A nanobody against a thioredoxin-like fold protein

The target is a thioredoxin-like fold domain-containing protein from unclassified Candidatus Peregrinibacteria, and the binder is a 126-residue nanobody.

Target sequence: MTTFEVISADCPLCRTTLKTLRSAIEKRGCGCKVVEHRCQGDECCEPAKSHDVKAVPTVIRDGKTVHVGKLTQQEAEALLPSR

Starting design: QVQLVESGGGLVQAGGSLRLSCAASGRTDSIYTMGWFRQAPGKEREIVGAIWTYSGRTYYADSVRGRVTISRDYAQNTVYLQMNSLKPEDTAVYYCAASALRLLRPGLTARLFKYWGQGTQVTVSS

The predicted pose of the binder on its target:
């Protein structure tokens, strides 16, 4: 089972990225998990520090950073495991 | 594509004040962090401060804390750097910078900013 962790903050870019990733997962039907770690304001939170994340949103798949910044539908689909 | 143009630099006596402007154009709705950097002769480019465009929160480097203010005019897509109590060591080329990412601190370095202005010279005489 694939687990995505999304390092985020309360901002439109982060909300869109989560929505897009979840939409791709639903369309694929992969049973992937999505865990959101929300930092407060402009400071690093503990999950951001542990993954050396300097910007949000950042998508981590199975412990490894796979995307930083705006996520398109096509990019989200490419992050999913093979069928 | 975002273009940034700085203005307002010049010569000022120590203890004086100066306001720099950064006019942004293009796809400015995609910009989540803006910053001011400076580079003195023979030194590396260093952050002066930043503003997060959606929250309005600001950050200032210790070397200028209490002497500068960053503000934004949303209608004109312009960010300002108000500098007070200027010292000769504030002499530098000042750059406006922008990122399409919502940056986290600490660790605001130049490499995290994609878009840059051409710079404006500030010279503070003793």
């Amino acid at each position: 089972m694939t687990t995505f962790e999304v390092i985020s903050a309360d901002c439109p870019l982060c909300r869109t990225t989560l929505k897009t990733l979840r939409s791709a997962i639903e369309k694929r039907g992969c049973g992937c998990k999505v865990v959101e770690h929300r930092c407060q304001g402009d400071e690093c939170c503990e999950p951001a520090k542990s993954h050396d994340v300097k910007a949000v949103p950042t998508v981590i798949r199975d412990g490894k950073t796979v995307h930083v910044g705006k996520l398109t539908q096509q990019e989200a689909e490419a992050l999913l495991p093979s069928r | 594509q975002v273009q940034l143009v700085e203005s307002g630099g010049g010569l000022v006596q120590a203890g004086g004040s100066l306001r720099l402007s950064c006019a942004a154009s293009g796809r400015t709705d995609s910009i989540y962090t803006m910053g001011w950097f400076r580079q003195a002769p023979g030194k590396e480019r260093e952050i002066v401060g930043a503003i997060w465009t959606y929250s309005g929160r600001t950050y200032y480097a210790d070397s200028v804390r209490g002497r500068v203010t960053i503000s934004r005019d949303y209608a004109q897509n312009t960010v300002y750097l108000q500098m007070n109590s200027l010292k000769p060591e504030d002499t530098a080329v000042y750059y406006c910078a922008a990122s399409a990412l919502r940056l986290l601190r600490p660790g605001l370095t130049a490499r995290l900013f994609k878009y840059w202005g051409q710079g404006t010279q500030v010279t503070v005489s003793s």

Nothing here is measured: the structures are predicted, and every effect on binding is a computational judgment of the modelled interface. Numbering runs sequentially along each chain and follows no antibody scheme.

The starting design meets the target mainly through CDR3. Binder Arg102, Leu104 and Arg105 make backbone hydrogen bonds to target loops, and Arg105 also forms salt bridges with target Asp42 and Glu43. Binder Leu101 rests on target Ala55 and Val68, and Leu112 on target Lys54. From CDR2, Trp52 and Arg57 meet target Asp42 while Tyr54 covers target Pro12. In CDR1, Tyr32 lies against target Leu13. Each new design is made from the best so far, the incumbent, and compared with it.

1. Ser30Asp with Ala110Ser is predicted to strengthen binding greatly. Neither original residue touches the target steadily, nor does Ser110. Asp30 in CDR1 grazes target Lys70, a plausible charge attraction, and binder Tyr54 gains contact with target Cys11. These small changes do not explain so large a gain. Both mutations are carried forward.

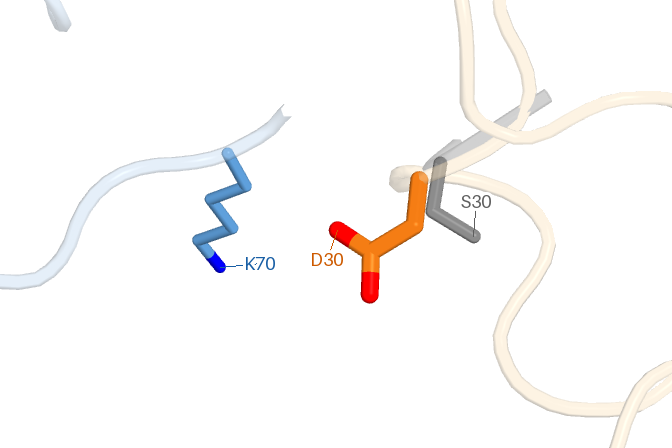
Ser30Asp near target Lys70, with the old side chain gray, the new one orange and the target residue blue. Throughout, dashed lines are the polar contacts of just the one model drawn; the text counts only contacts that most of the models share.

2. With Tyr54Arg and Leu104Glu, predicted affinity decreases sharply. In the incumbent, Tyr54 covers target Asp10, Cys11 and Pro12, while Leu104 nestles among target Cys44, Lys54 and Val56. The variant cannot be placed reliably, so its contacts are unknown. A carboxylate probably suits the leucine's largely nonpolar site poorly, though the effects are not separated.

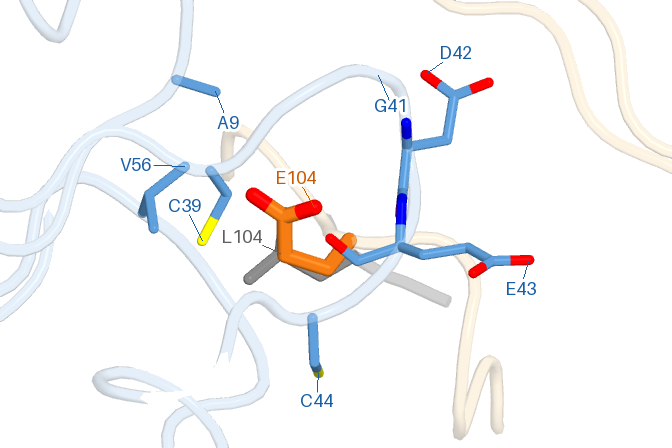
Leu104Glu laid onto the earlier design's pose, near target Asp42, Cys44 and Val56.

3. Tyr32Trp and Leu101Met make the modelled interaction weaker. Both keep their old partners, with Trp32 adding target Pro12 and Met101 adding target Gly69. However, binder Arg102 loses its hydrogen bond to the backbone of target Gly41. The longer side chains may gain surface at the expense of the neighbouring fit.

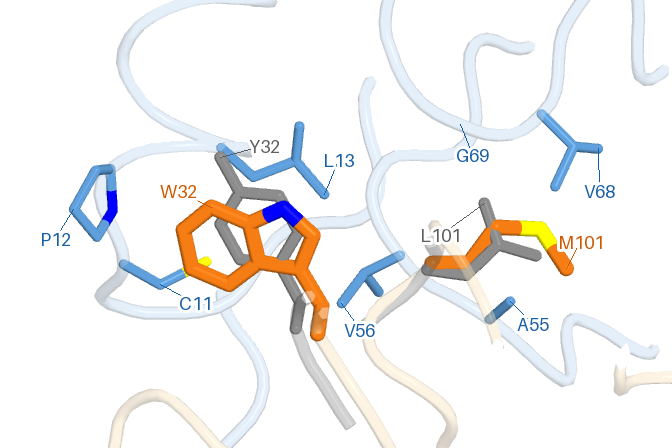
Leu101Met and Tyr32Trp with target Pro12, Leu13, Ala55, Val68 and Gly69.

4. Tyr54Leu with Leu112Gly leaves predicted affinity about the same, and the incumbent stays. Leu54 retains only target Pro12 from the tyrosine's patch, and Gly112 gives up target Lys54. Binder Leu104 gains target Val53 and Ala55, so either this compensates or the lost contacts matter little.

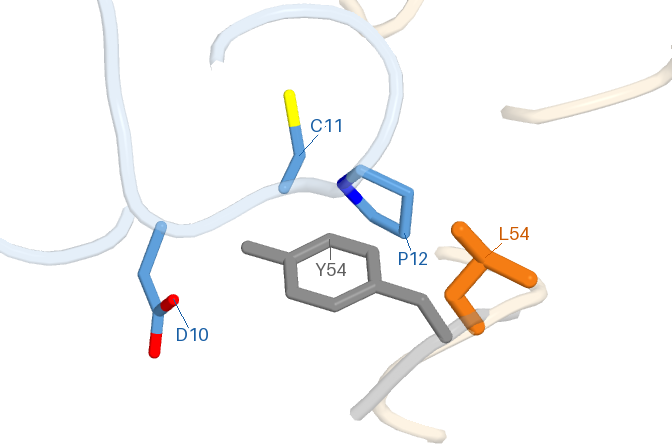
Tyr54Leu beside target Asp10, Cys11 and Pro12.

5. Tyr54Trp alone is predicted to weaken binding greatly. The indole touches target Pro12 but loses target Asp10 and Cys11. The design with leucine here sheds the same contacts at no net cost, so their loss is an insufficient explanation. The larger, rigid ring may be hard to accommodate.

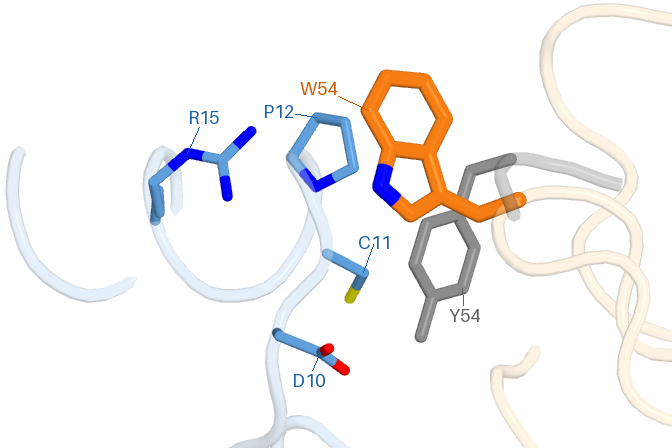
Tyr54Trp beside target Asp10, Cys11, Pro12 and Arg15.

6. After Arg57Tyr and Arg105Val, the modelled interaction is essentially unchanged, and neither mutation is kept. The arginines' salt bridges to target Asp42 and Glu43 disappear, along with the backbone hydrogen bonds from binder position 105. Tyr57 instead leans on target Gly41, and Val105 on target Asp42. This acidic loop apparently accepts packing in place of charge pairing.

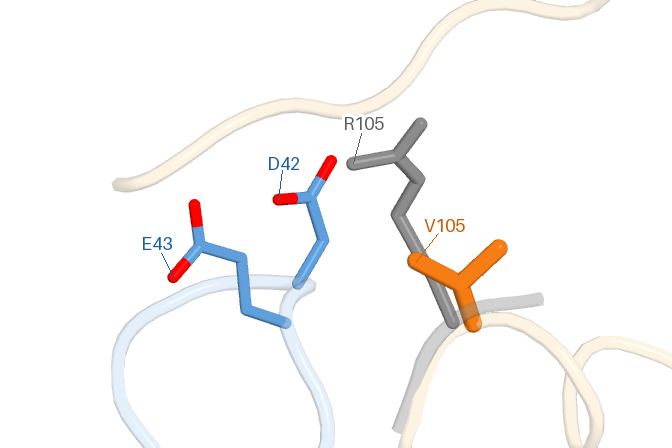
Arg105Val with target Asp42 and Glu43.

7. Arg102Trp increases predicted affinity. The arginine touches target Ala9, Cys11 and Val56, hydrogen-bonds to target Gly41 and pairs with target Asp42. Tryptophan lies against target Cys11, Pro12 and Val56, preserving the backbone hydrogen bond to that valine. A broad ring probably suits these nonpolar groups better than a flexible, charged chain. This design becomes the incumbent.

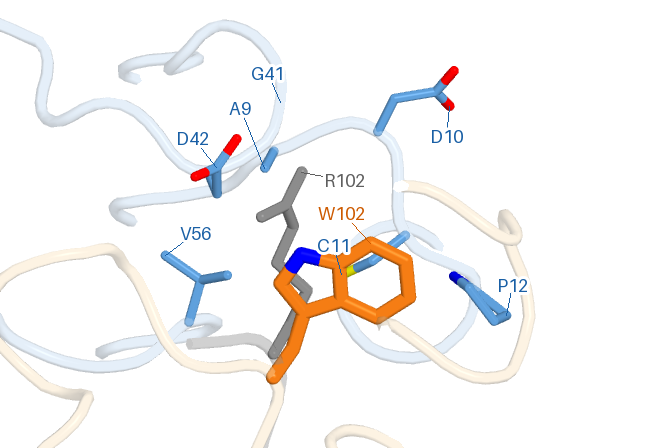
Arg102Trp among target Ala9, Cys11, Pro12, Gly41, Asp42 and Val56.

8. Tyr54Trp combined with Gly107Arg is predicted to weaken binding. Trp54 keeps the contact with target Pro12, but binder Trp102 loses its own. Arg107, replacing a glycine that hardly reaches the target, forms a salt bridge with target Asp52 while pressing against the positive target Lys54. Repulsion may offset the new pair, and Tyr54Trp is already unfavorable alone.

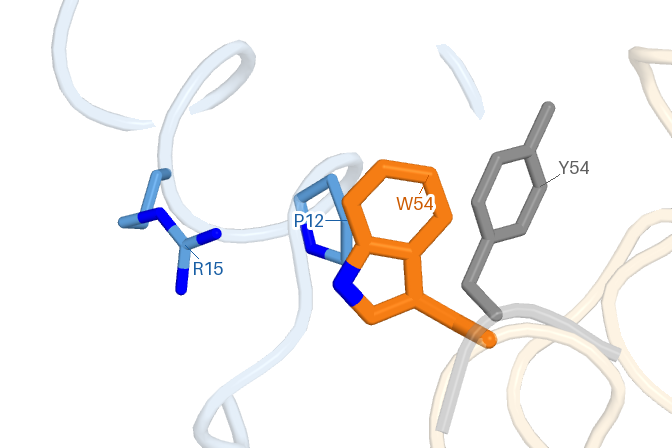
Tyr54Trp near target Pro12 and Arg15.

9. Predicted affinity decreases with Tyr32Pro and Leu103Pro. Pro32 keeps target Leu13 but loses target Pro12, which also slips away from binder Trp102. Pro103 remains as peripheral as the leucine. Reduced cover of the target's proline, or new backbone constraints in the binder's loops, could account for the decline.

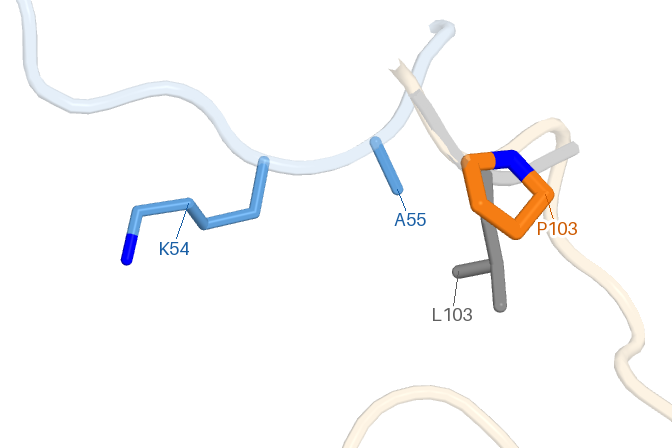
Leu103Pro beside target Lys54 and Ala55.

10. With Arg57Gly and Leu104Ser, the modelled interaction gets much weaker. Gly57 abandons the salt bridge to target Asp42. Ser104 hydrogen-bonds to the backbone of target Val53 and Lys54, but loses the leucine's packing against target Asp42, Cys44, Val53 and Val56. Since design 6 tolerates replacing Arg57, the missing leucine is the likelier cause: polar bonds seem a poor substitute for filling this site.

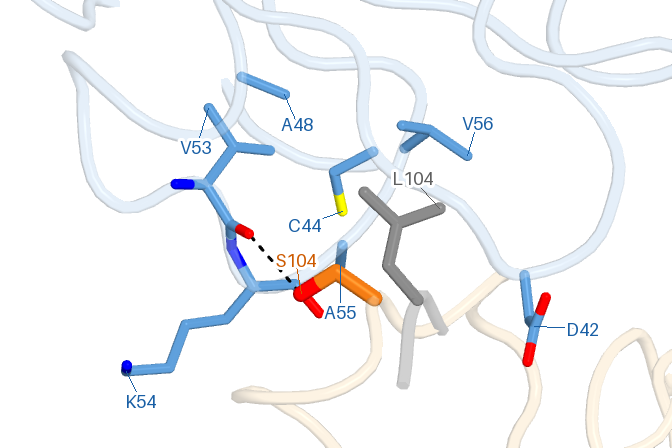
Leu104Ser among target Asp42, Cys44, Val53, Lys54 and Val56.

11. Arg105His and Pro106Leu together decrease predicted affinity. His105 retains the backbone hydrogen bond to target Asp42 without the arginine's packing or salt bridge. Leu106 touches target Cys44, as proline does. The cost may come from thinner contact with the acidic loop or from a more flexible CDR3.

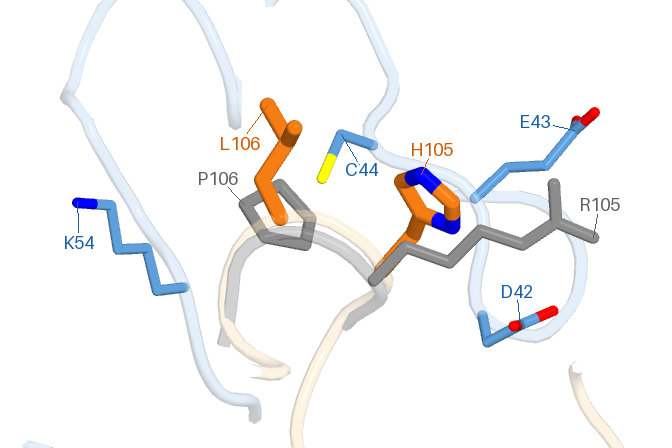
Arg105His and Pro106Leu with target Asp42, Glu43, Cys44 and Lys54.

12. Leu101Phe with Leu103Tyr is predicted to weaken binding. Phe101 extends from target Ala55 and Val68 to Gly69, and Tyr103 makes firmer contact with target Ala55. Meanwhile binder Leu104, Pro106 and Leu112 lose target Val53, Cys44 and Lys54, respectively. As in design 3, added bulk may unsettle the rest of the loop.

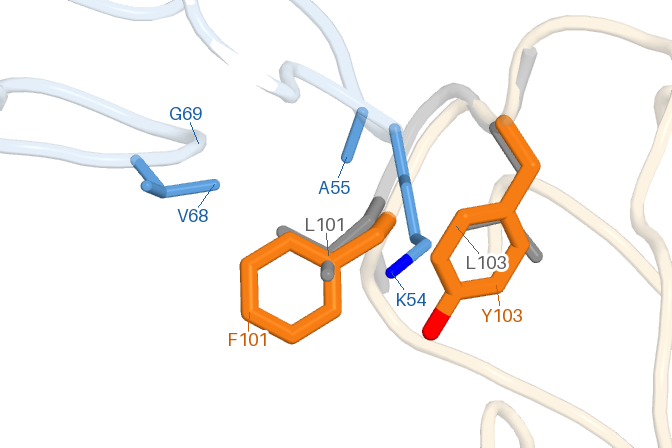
Leu101Phe and Leu103Tyr with target Lys54, Ala55, Val68 and Gly69.

13. Tyr59Asn and Gly107Gln give a weaker modelled interaction. Asn59 loses the tyrosine's faint contact with target Asp42, while Gln107 settles against target Lys54. Binder Trp102, Leu104 and Pro106 lose target Pro12, Val53 and Cys44, respectively, just as in design 8. Glycine may help CDR3 take its shape, although neither design isolates that role.

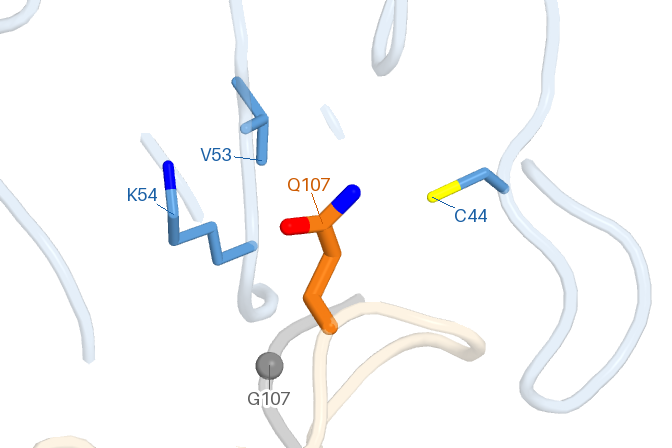
Gly107Gln near target Cys44, Val53 and Lys54.

14. Arg105Asn by itself decreases predicted affinity. Arginine holds target Asp42 through packing, a salt bridge and a backbone hydrogen bond, whereas asparagine only brushes target Asp42 and Cys44. Given the tolerated valine of design 6, lost packing may matter more than lost charge.

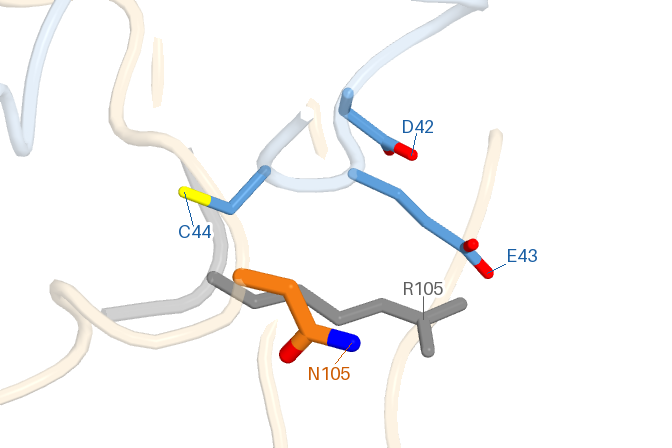
Arg105Asn beside target Asp42, Glu43 and Cys44.

15. Tyr32Trp with Arg57Asn is predicted to leave binding much as it is, and neither is adopted. Trp32 covers target Pro12 and Leu13 as tyrosine does, though binder Trp102 loses that proline. Asn57 makes no lasting contact. The salt bridge from Arg57 to target Asp42 appears dispensable in this setting, unless Trp32 masks its loss.

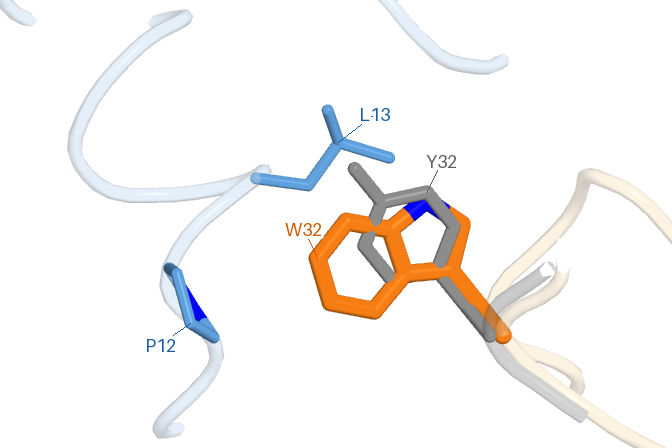
Tyr32Trp with target Pro12 and Leu13.

16. With Tyr54Arg and Arg105Tyr, the modelled interaction gets stronger. Arg54 lets go of target Pro12 and finds no steady partner. Tyr105 gives up a salt bridge but lies along target Asp42 and Glu43, with backbone hydrogen bonds to target Asp42 and Cys44. Binder Arg57 also gains a salt bridge, a hydrogen bond and packing with target Asp10. The benefit could come from the ring, this rearrangement or both, and the pair passes into the new incumbent.

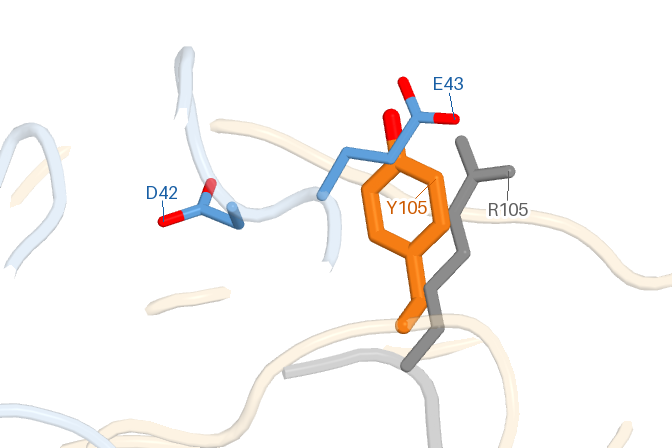
Arg105Tyr with target Asp42 and Glu43.

17. Trp102His and the reversion Tyr105Arg sharply decrease predicted affinity. His102 reaches target Ala9 and Gly41, but lacks the tryptophan's contact with target Pro12 and its hydrogen bond to target Asp42. Arg105 forms salt bridges with target Asp42 and Glu43, while binder Arg57 loses part of its hold on target Asp10. The added charge pairs apparently cannot replace what the larger rings provide.

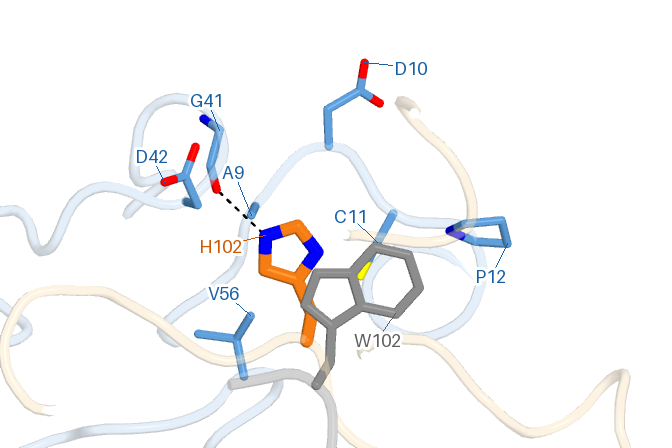
Trp102His among target Ala9, Cys11, Pro12, Gly41, Asp42 and Val56.

18. Arg57Asn with Tyr105Trp is predicted to weaken binding substantially. Asn57 offers a hydrogen bond to target Asp42 in place of salt bridges to target Asp10 and Asp42. Trp105 preserves the tyrosine's contacts and gains a hydrogen bond to target Asp42 as binder Trp102 loses one. Compared with design 15, Arg57 may matter more now that it reaches target Asp10, though Trp105 could share the blame.

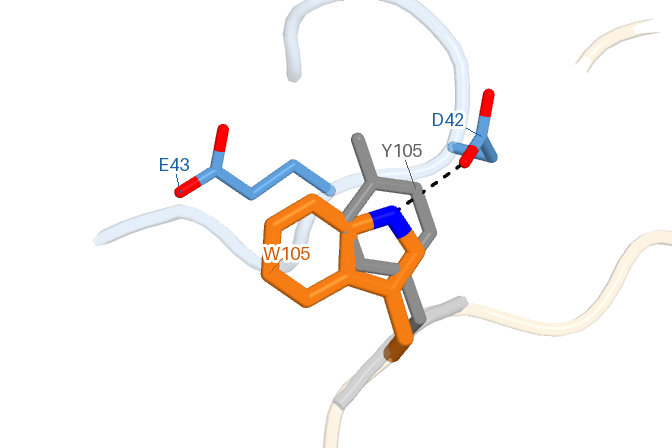
Tyr105Trp beside target Asp42 and Glu43.

19. Leu103Asn and Leu104Phe make the modelled interaction far weaker. In the incumbent, Leu103 is marginal, whereas Leu104 fits among target Asp42, Cys44, Lys54 and Val56. No dependable bound arrangement emerges for the variant, so its contacts offer no explanation. Phenylalanine may be too large for the site despite being nonpolar.

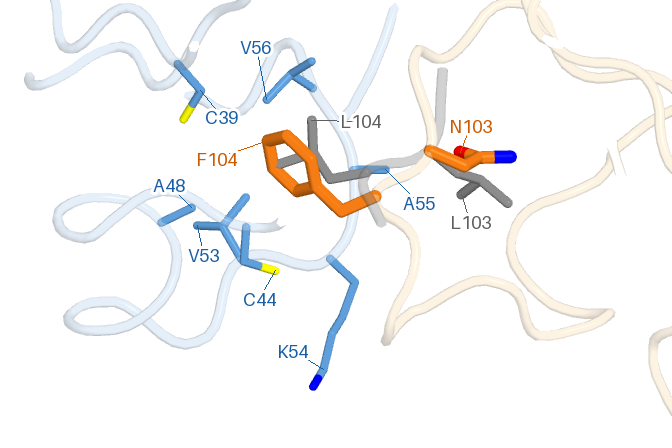
Leu104Phe and Leu103Asn with target Cys44, Val53, Lys54, Ala55 and Val56.

The best design overall is design 16, which carries Ser30Asp, Tyr54Arg, Arg102Trp, Arg105Tyr and Ala110Ser and is predicted to bind far more strongly than the starting design.

Final design: QVQLVESGGGLVQAGGSLRLSCAASGRTDDIYTMGWFRQAPGKEREIVGAIWTRSGRTYYADSVRGRVTISRDYAQNTVYLQMNSLKPEDTAVYYCAASALWLLYPGLTSRLFKYWGQGTQVTVSS

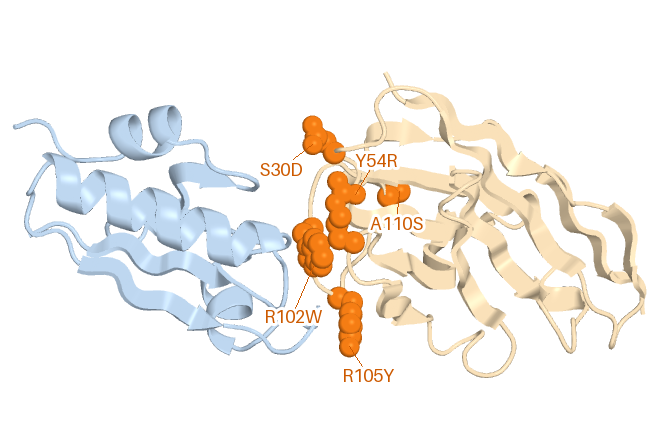
The whole final complex, with the target pale blue, the binder pale orange and the side chains that differ from the start as orange spheres.

The predictions favor a CDR3 that pairs its backbone with target Asp42, Cys44, Lys54 and Val56 and presents closely fitting side chains. At binder position 102 they favor tryptophan over target Cys11, Pro12 and Val56, the only gain traced to a single mutation. At 104 they favor leucine: designs with a charged, small polar or aromatic replacement all fare much worse, though each carries a second mutation. Position 105 seems to need packing against the acidic loop, which tyrosine supplies without a positive charge.

Around this core, the predictions favor binder Arg57 where it can span target Asp10 and Asp42, an aromatic residue at 32 against target Leu13, and leucine at 101 against target Ala55 and Val68. Binder Asp30 and Ser110 are favored as a pair, and Arg54 alongside Tyr105, although these peripheral residues make little or no contact themselves. The predictions disfavor tryptophan at binder position 54 and asparagine at 105. Less certainly, because the mutations come in pairs, they also disfavor extra bulk at 101, replacing Gly107 and introducing prolines at 32 and 103.